Binder design against RNA polymerase subunit omega

The target was the bacterial DNA-directed RNA polymerase subunit omega: MDIAVDQLINKVGSLYKLVVLASRRAIELGEGAAKLVDVAKDVKPFNVALKEILDGKITYKAMEKEDK

The starting minibinder was: SSSAESNAALQELLEILGEAAIALERLKEIEDKEEVEELTEEAEEISDEFLEARREGDARRMREIIRQAKRLLARIQRRLRRAEERRRQ

A model of the two together, with the target as the first chain:
């Protein structure tokens, strides 16, 4: 995987917080939400969510709550 | 390279913990908050220990932590299946 995960971990504040954010979005995608990035059809929803977060397409209130 | 191996291990862990977190989100709709919090704390500890092992370049420990993550995922999935069966009944 060539996603800049280290940068994203630092932005979110922890690896597990990143996992939780991506998992919540993955559930929405599995329920039929439109993808916000252009990816192949066989990409798993969790990995779609990771790319959406990396590309800055997703903002959650929890991320807004933390300073910086 | 060691960087490629470290990135592959991180990818594997992310996928395992991602599956666990999805299962935990489902379980929160069915079971007591306290029990789900315990499983969540285990997953968070695993992720922290993995990053530490990765920073140290400790490949053996990274593999051990991946095995821990797989065991935790199996426990969570089993718990979720049982909880879903109870709700349907």

All structures and binding outcomes here were computed, and none was measured.

Design 1. The binder's Glu25, which lay against the target's Ile27 in helix 1, was changed to Pro. Set against the parent, meaning the best design so far, this variant's predicted binding was inferior. Pro25 made no lasting target contact, and proline probably also strained the helix.

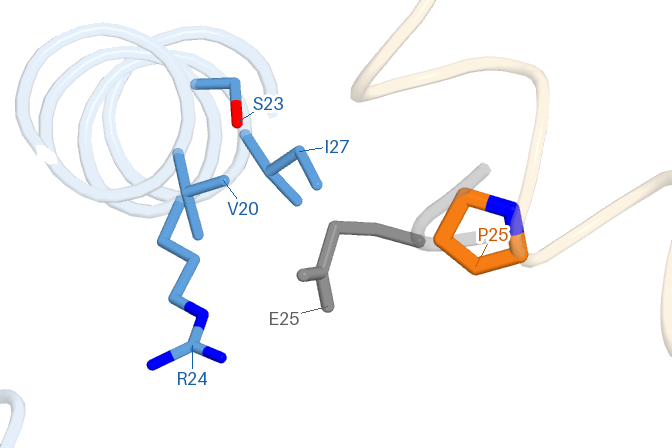
Glu25 to Pro, with the old side chain in gray, the new one in orange, and the target's Val20, Ser23, Arg24 and Ile27 in blue. Each close-up shows one of several predicted models, with close polar atoms joined by dashes; a bond that most other predictions lack is treated as absent in the text.

Design 2. The edit was Ala43 to Phe, in helix 2, where alanine rested on the target's Tyr16. It produced looser predicted binding than the parent's. The ring reached target Tyr16 and Val19, but binder Leu10 and Leu14 lost target Leu15. The bulk may have propped the surfaces apart.

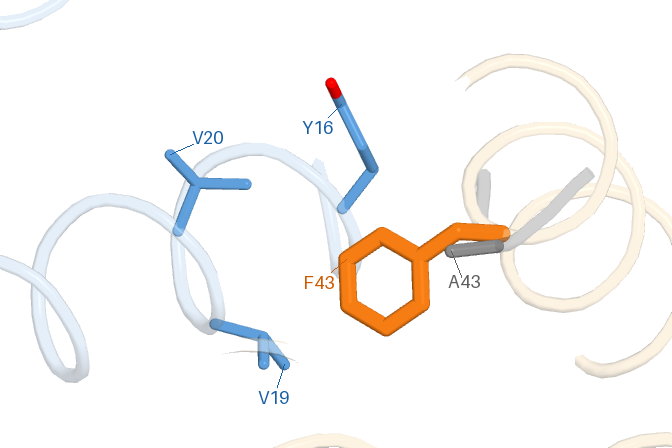
Ala43 to Phe, beside the target's Tyr16, Val19 and Val20.

Design 3. Consider Leu13 to Trp with Thr40 to Ser. The old residues only grazed the target's Leu15 and Tyr16, respectively. Relative to the parent, predicted affinity was greatly lowered. Ser40 still brushed Tyr16, while Trp13 pressed on target Leu15 and binder Leu10 lost that contact. Crowding seemed plausible, though neither edit was tested alone.

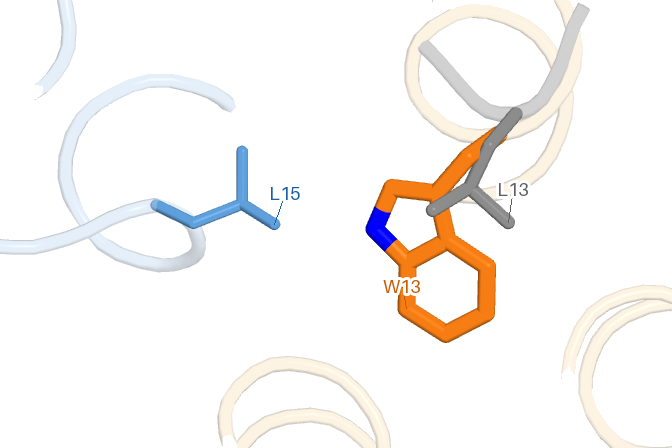
Leu13 to Trp, beside the target's Leu15.

Design 4. Glu15, in the binder's helix 1, scarcely reached the target's Asn47 and was changed to Gln. This left the modelled hold tighter than the parent's. Gln15 hydrogen-bonded to Asn47, and a neutral side chain probably suited this uncharged patch better than a carboxylate. This design became the parent.

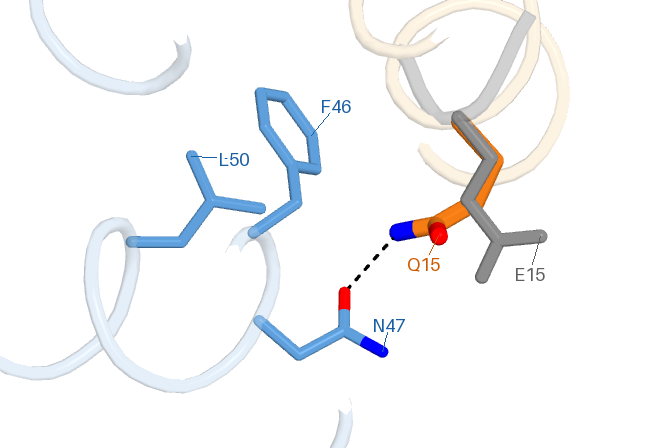
Glu15 to Gln, beside the target's Phe46, Asn47 and Leu50.

Design 5. The edits were Gly18 to Ala and Glu44 to Phe. The glycine's backbone had hydrogen-bonded to the target's Ser23, and the glutamate had leaned on its Tyr16. Against the parent, predicted binding was far inferior. Ala18 met target Phe46, and Phe44 met Tyr16 and Lys17. However, binder Gln15, Ile22 and Glu25 lost target Asn47, Ser23 and Ile27, respectively. Helix 1 may have shifted for lack of room, but either edit could have been responsible.

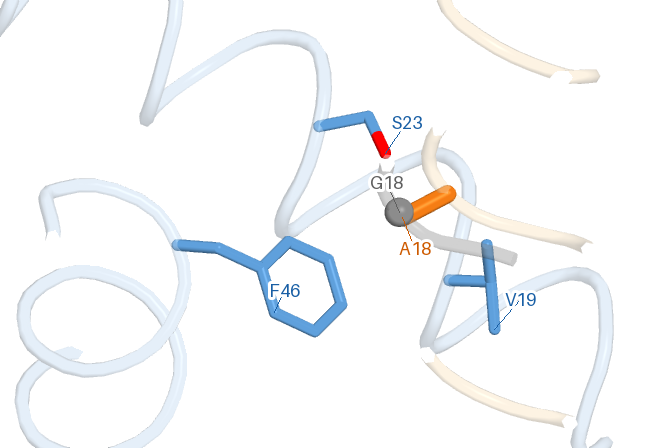
Gly18 to Ala, beside the target's Val19, Ser23 and Phe46.

Design 6. Leu14 to Val came with Ile22 to His. The leucine had lightly touched the target's Leu15, Val19 and Phe46, and the isoleucine had sat against its Ser23. The pair produced looser computed binding than the parent's. Val14 met target Phe46, His22 met Ile27, and binder Gln11 gained a hydrogen bond to target Asp2. These contacts perhaps failed to compensate for shortening one hydrophobic side chain and making another polar.

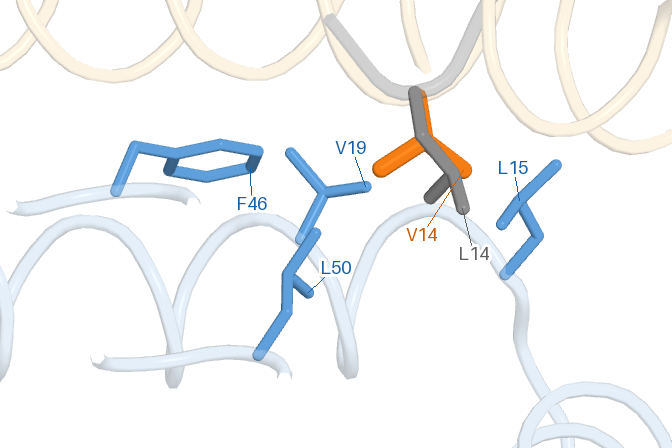
Leu14 to Val, beside the target's Leu15, Val19, Phe46 and Leu50.

Design 7. Next came Leu13 to Ala, at the binder position that just skimmed the target's Leu15. Predicted affinity fell far below the parent's. Ala13 had no steady target contact, although binder Ala21 gained target Tyr16 and Val20. The contacts did not explain so large a loss; Leu13 may have supported the binder's own packing.

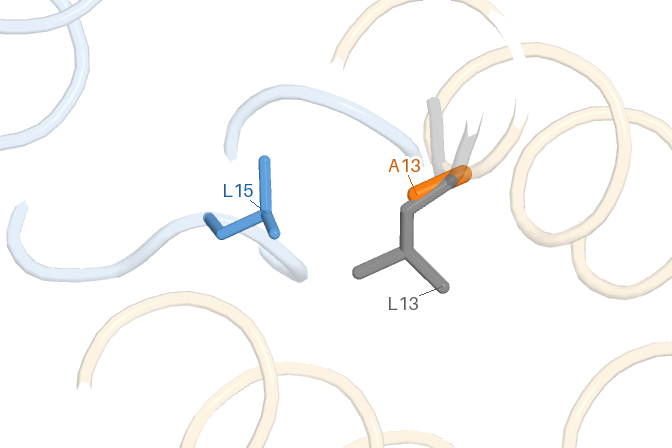
Leu13 to Ala, beside the target's Leu15.

Design 8. The binder's Gln15, hydrogen-bonded to the target's Asn47, was changed to Ile. This left the predicted hold about as it was, and the parent stayed. Ile15 lay against target Phe46, and binder Leu14 gained target Leu18. Hydrophobic contact apparently made up for the missing hydrogen bond.

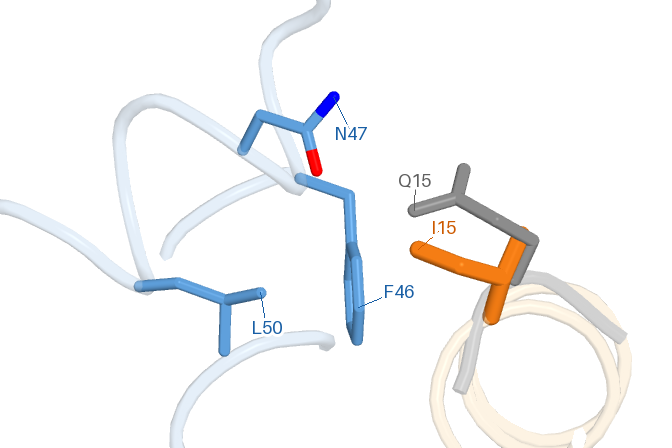
Gln15 to Ile, beside the target's Phe46, Asn47 and Leu50.

Design 9. The edits were Gln15 to Tyr and Glu44 to Gln, replacing the binder's partners for target Asn47 and Tyr16, respectively. Set against the parent, predicted binding was superior. Tyr15 packed against target Phe46 and Asn47 while hydrogen-bonding to the latter. Gln44 stayed on Tyr16, and binder Leu14 gained target Leu18. Tyrosine plausibly combined the virtues of glutamine and isoleucine, though Gln44 may also have helped. Both edits were carried into the new parent.

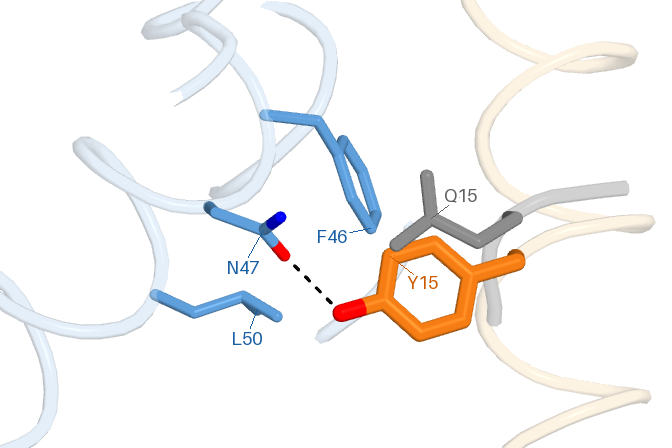
Gln15 to Tyr, beside the target's Phe46, Asn47 and Leu50.

Design 10. The edit was Ile66 to Val, at a helix 3 position with no regular target contact. It produced predicted binding roughly equivalent to the parent's and was not kept. Val66 also stayed clear of the target, which probably explained the indifference.

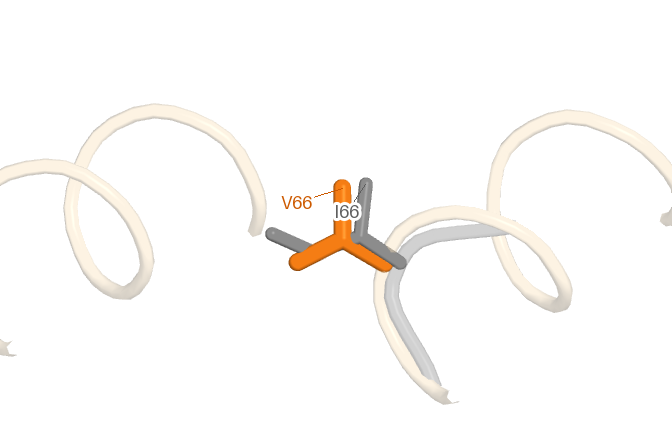
Ile66 to Val, with no target residue close enough to draw.

Design 11. Consider Leu13 to Phe with Tyr15 to Phe. The leucine had grazed the target's Leu15, and the tyrosine had engaged its Phe46 and Asn47. Modelled affinity was much lower than the parent's. Phe15 lost the hydrogen bond and scarcely met Phe46. Phe13 pressed on target Leu15, while binder Leu10 lost target Ile9 and Leu15, and Leu14 lost target Leu18. The missing hydroxyl may have mattered, but every replacement of Leu13 had accompanied a large loss.

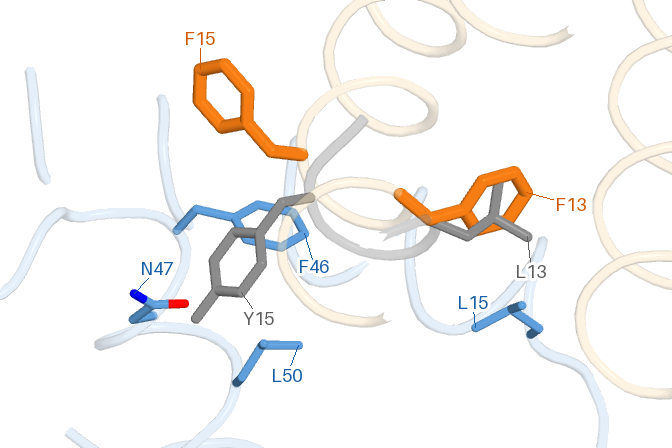
Tyr15 to Phe and Leu13 to Phe, beside the target's Leu15, Phe46, Asn47 and Leu50.

Design 12. The binder's Leu14, by now nestled among the target's Val5, Leu18, Phe46 and Leu50, was changed to Phe. This left the predicted hold far looser than the parent's. The ring added target Leu15 and Val19 but gave up Val5, and binder Ser47 lost target Tyr16. Despite its wider reach, phenylalanine was probably too large for this pocket.

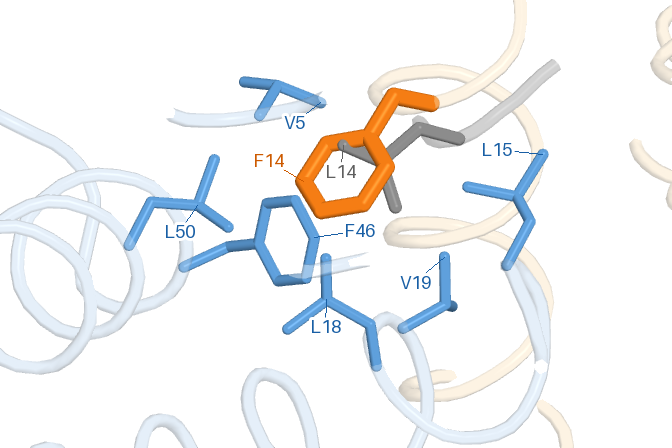
Leu14 to Phe, among the target's Val5, Leu15, Leu18, Val19, Phe46 and Leu50.

Design 13. Gln11 to Trp came with Leu14 to Val. The glutamine had rested on the target's Val5, beside the leucine's pocket. Against the parent, computed binding was far inferior. Trp11 covered target Ile3, Val5 and Leu50 and hydrogen-bonded to the Ile3 backbone, whereas Val14 kept only Phe46. New contacts at the rim apparently could not replace a filled pocket.

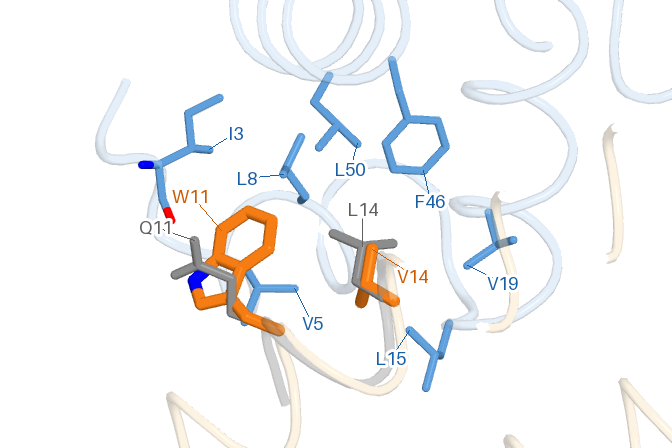
Leu14 to Val and Gln11 to Trp, near the target's Ile3, Val5, Phe46 and Leu50.

Design 14. The edits were Leu10 to Arg and Glu25 to Arg. The leucine had covered the target's Val5, Ile9 and Leu15. The glutamate had touched its Ile27 and formed a salt bridge with its Arg24. The pair produced much looser predicted binding than the parent's. Arg10 gained a salt bridge to target Asp6 but lost Leu15, and Arg25 put a positive charge beside target Arg24. Charge on a hydrophobic patch and repulsion could each have contributed.

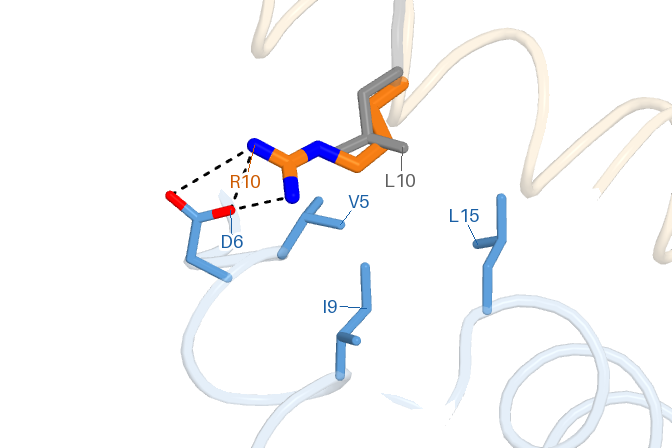
Leu10 to Arg, beside the target's Val5, Asp6, Ile9 and Leu15.

Design 15. Next were Leu14 to Phe, in the target's hydrophobic pocket, and Gln44 to Glu, against its Tyr16. Relative to the parent, predicted affinity was greatly lowered. Phe14 sat as in design 12 and Glu44 stayed on Tyr16, while binder Leu10 lost target Leu15 and Ser47 lost Tyr16. Phe14 alone had caused a large loss, so little could be concluded about Glu44.

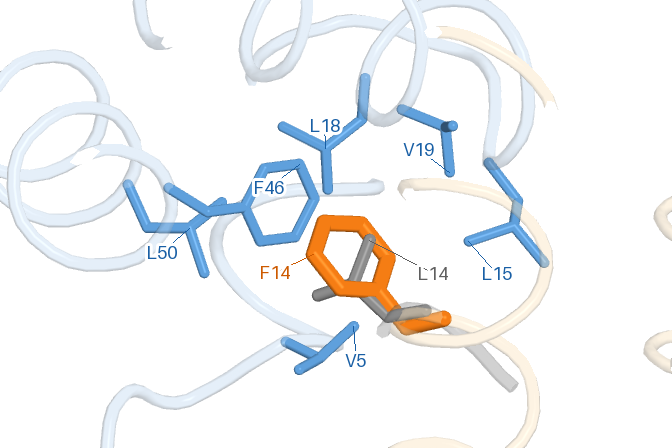
Leu14 to Phe, among the target's Val5, Leu15, Leu18, Val19, Phe46 and Leu50.

Design 16. Leu14 to Val was made alone, replacing the side chain that met target Val5, Leu18, Phe46 and Leu50. It left the modelled hold looser than the parent's. Valine reached only Phe46 and probably underfilled the pocket. The loss was milder than in design 13, suggesting that Trp11 had done additional harm there.

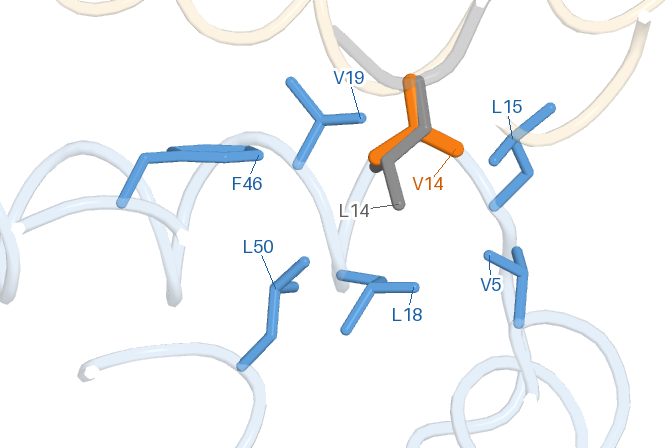
Leu14 to Val, among the target's Val5, Leu15, Leu18, Val19, Phe46 and Leu50.

Design 17. The binder's Ser47, lying against the target's Leu15 and Tyr16 in helix 2, was changed to Ala. Predicted binding was practically indistinguishable from that of the parent, which was retained. Alanine kept both contacts, so the hydroxyl seemed dispensable.

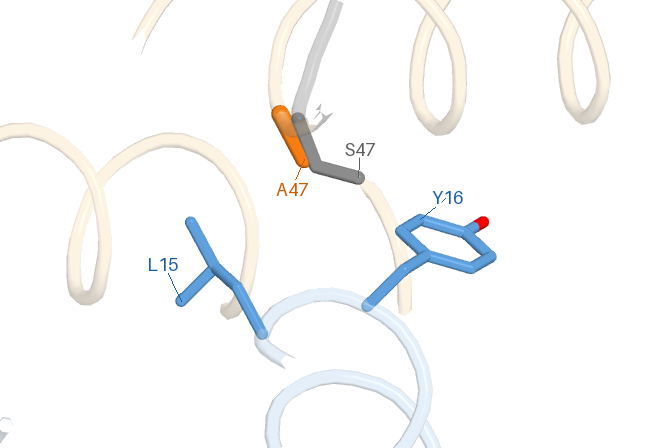
Ser47 to Ala, beside the target's Leu15 and Tyr16.

Design 18. Lys33 to Asp came with Ser47 to Pro. The lysine had hydrogen-bonded to the backbone of target Asp67, and the serine had touched target Leu15 and Tyr16. The pair produced about equivalent predicted binding, and the parent stood. Asp33 lost its target contact, while Pro47 kept both. Binder Gln44 gained a hydrogen bond to target Tyr16, and Leu10 lost target Leu15. These changes were perhaps minor, or offset one another.

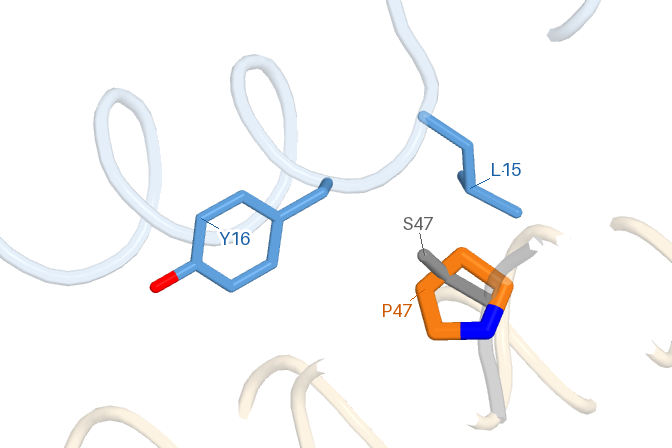
Ser47 to Pro, beside the target's Leu15 and Tyr16.

The best overall was design 9, carrying Glu15 to Tyr and Glu44 to Gln. Its interface was confidently modelled, and it was predicted to bind far better than the starting binder.

Its sequence was: SSSAESNAALQELLYILGEAAIALERLKEIEDKEEVEELTEEAQEISDEFLEARREGDARRMREIIRQAKRLLARIQRRLRRAEERRRQ

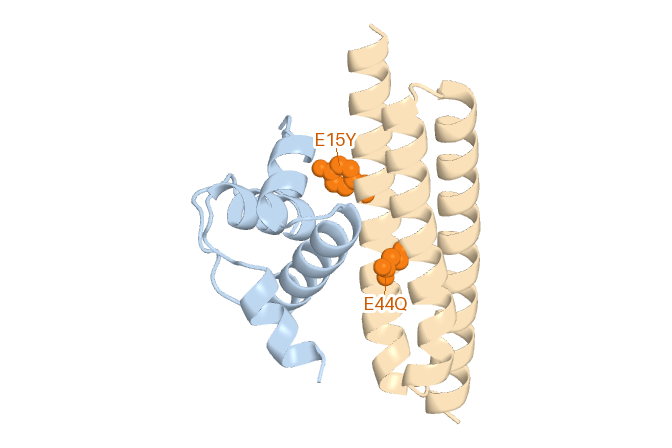
The final complex, with the target in pale blue, the binder in pale orange, and side chains that differ from the start as orange spheres.

For this target, the predictions favored a closely fitted hydrophobic face on helix 1. Binder Leu10 covered target Val5, Ile9 and Leu15, and binder Leu14 filled the neighboring pocket, where valine seemed too small and phenylalanine too large. Leu13 was best left alone despite its slight contact. Position 15 favored a neutral side chain, with the best design using tyrosine to engage both target Phe46 and Asn47. Binder Glu25 complemented target Arg24, and proline there was disfavored.

On helix 2, the predictions favored a small residue at position 43 against target Tyr16, and tolerated serine, alanine or proline at 47. The binder's Leu17, Leu51 and Arg54 met target Val19, Leu15 and Asp6, respectively, but were never varied. Paired edits counselled caution about enlarging Gly18 or placing arginine at 10 or 25. Above all, the predictions disfavored bulk that gained contacts of its own while displacing those of other binder residues.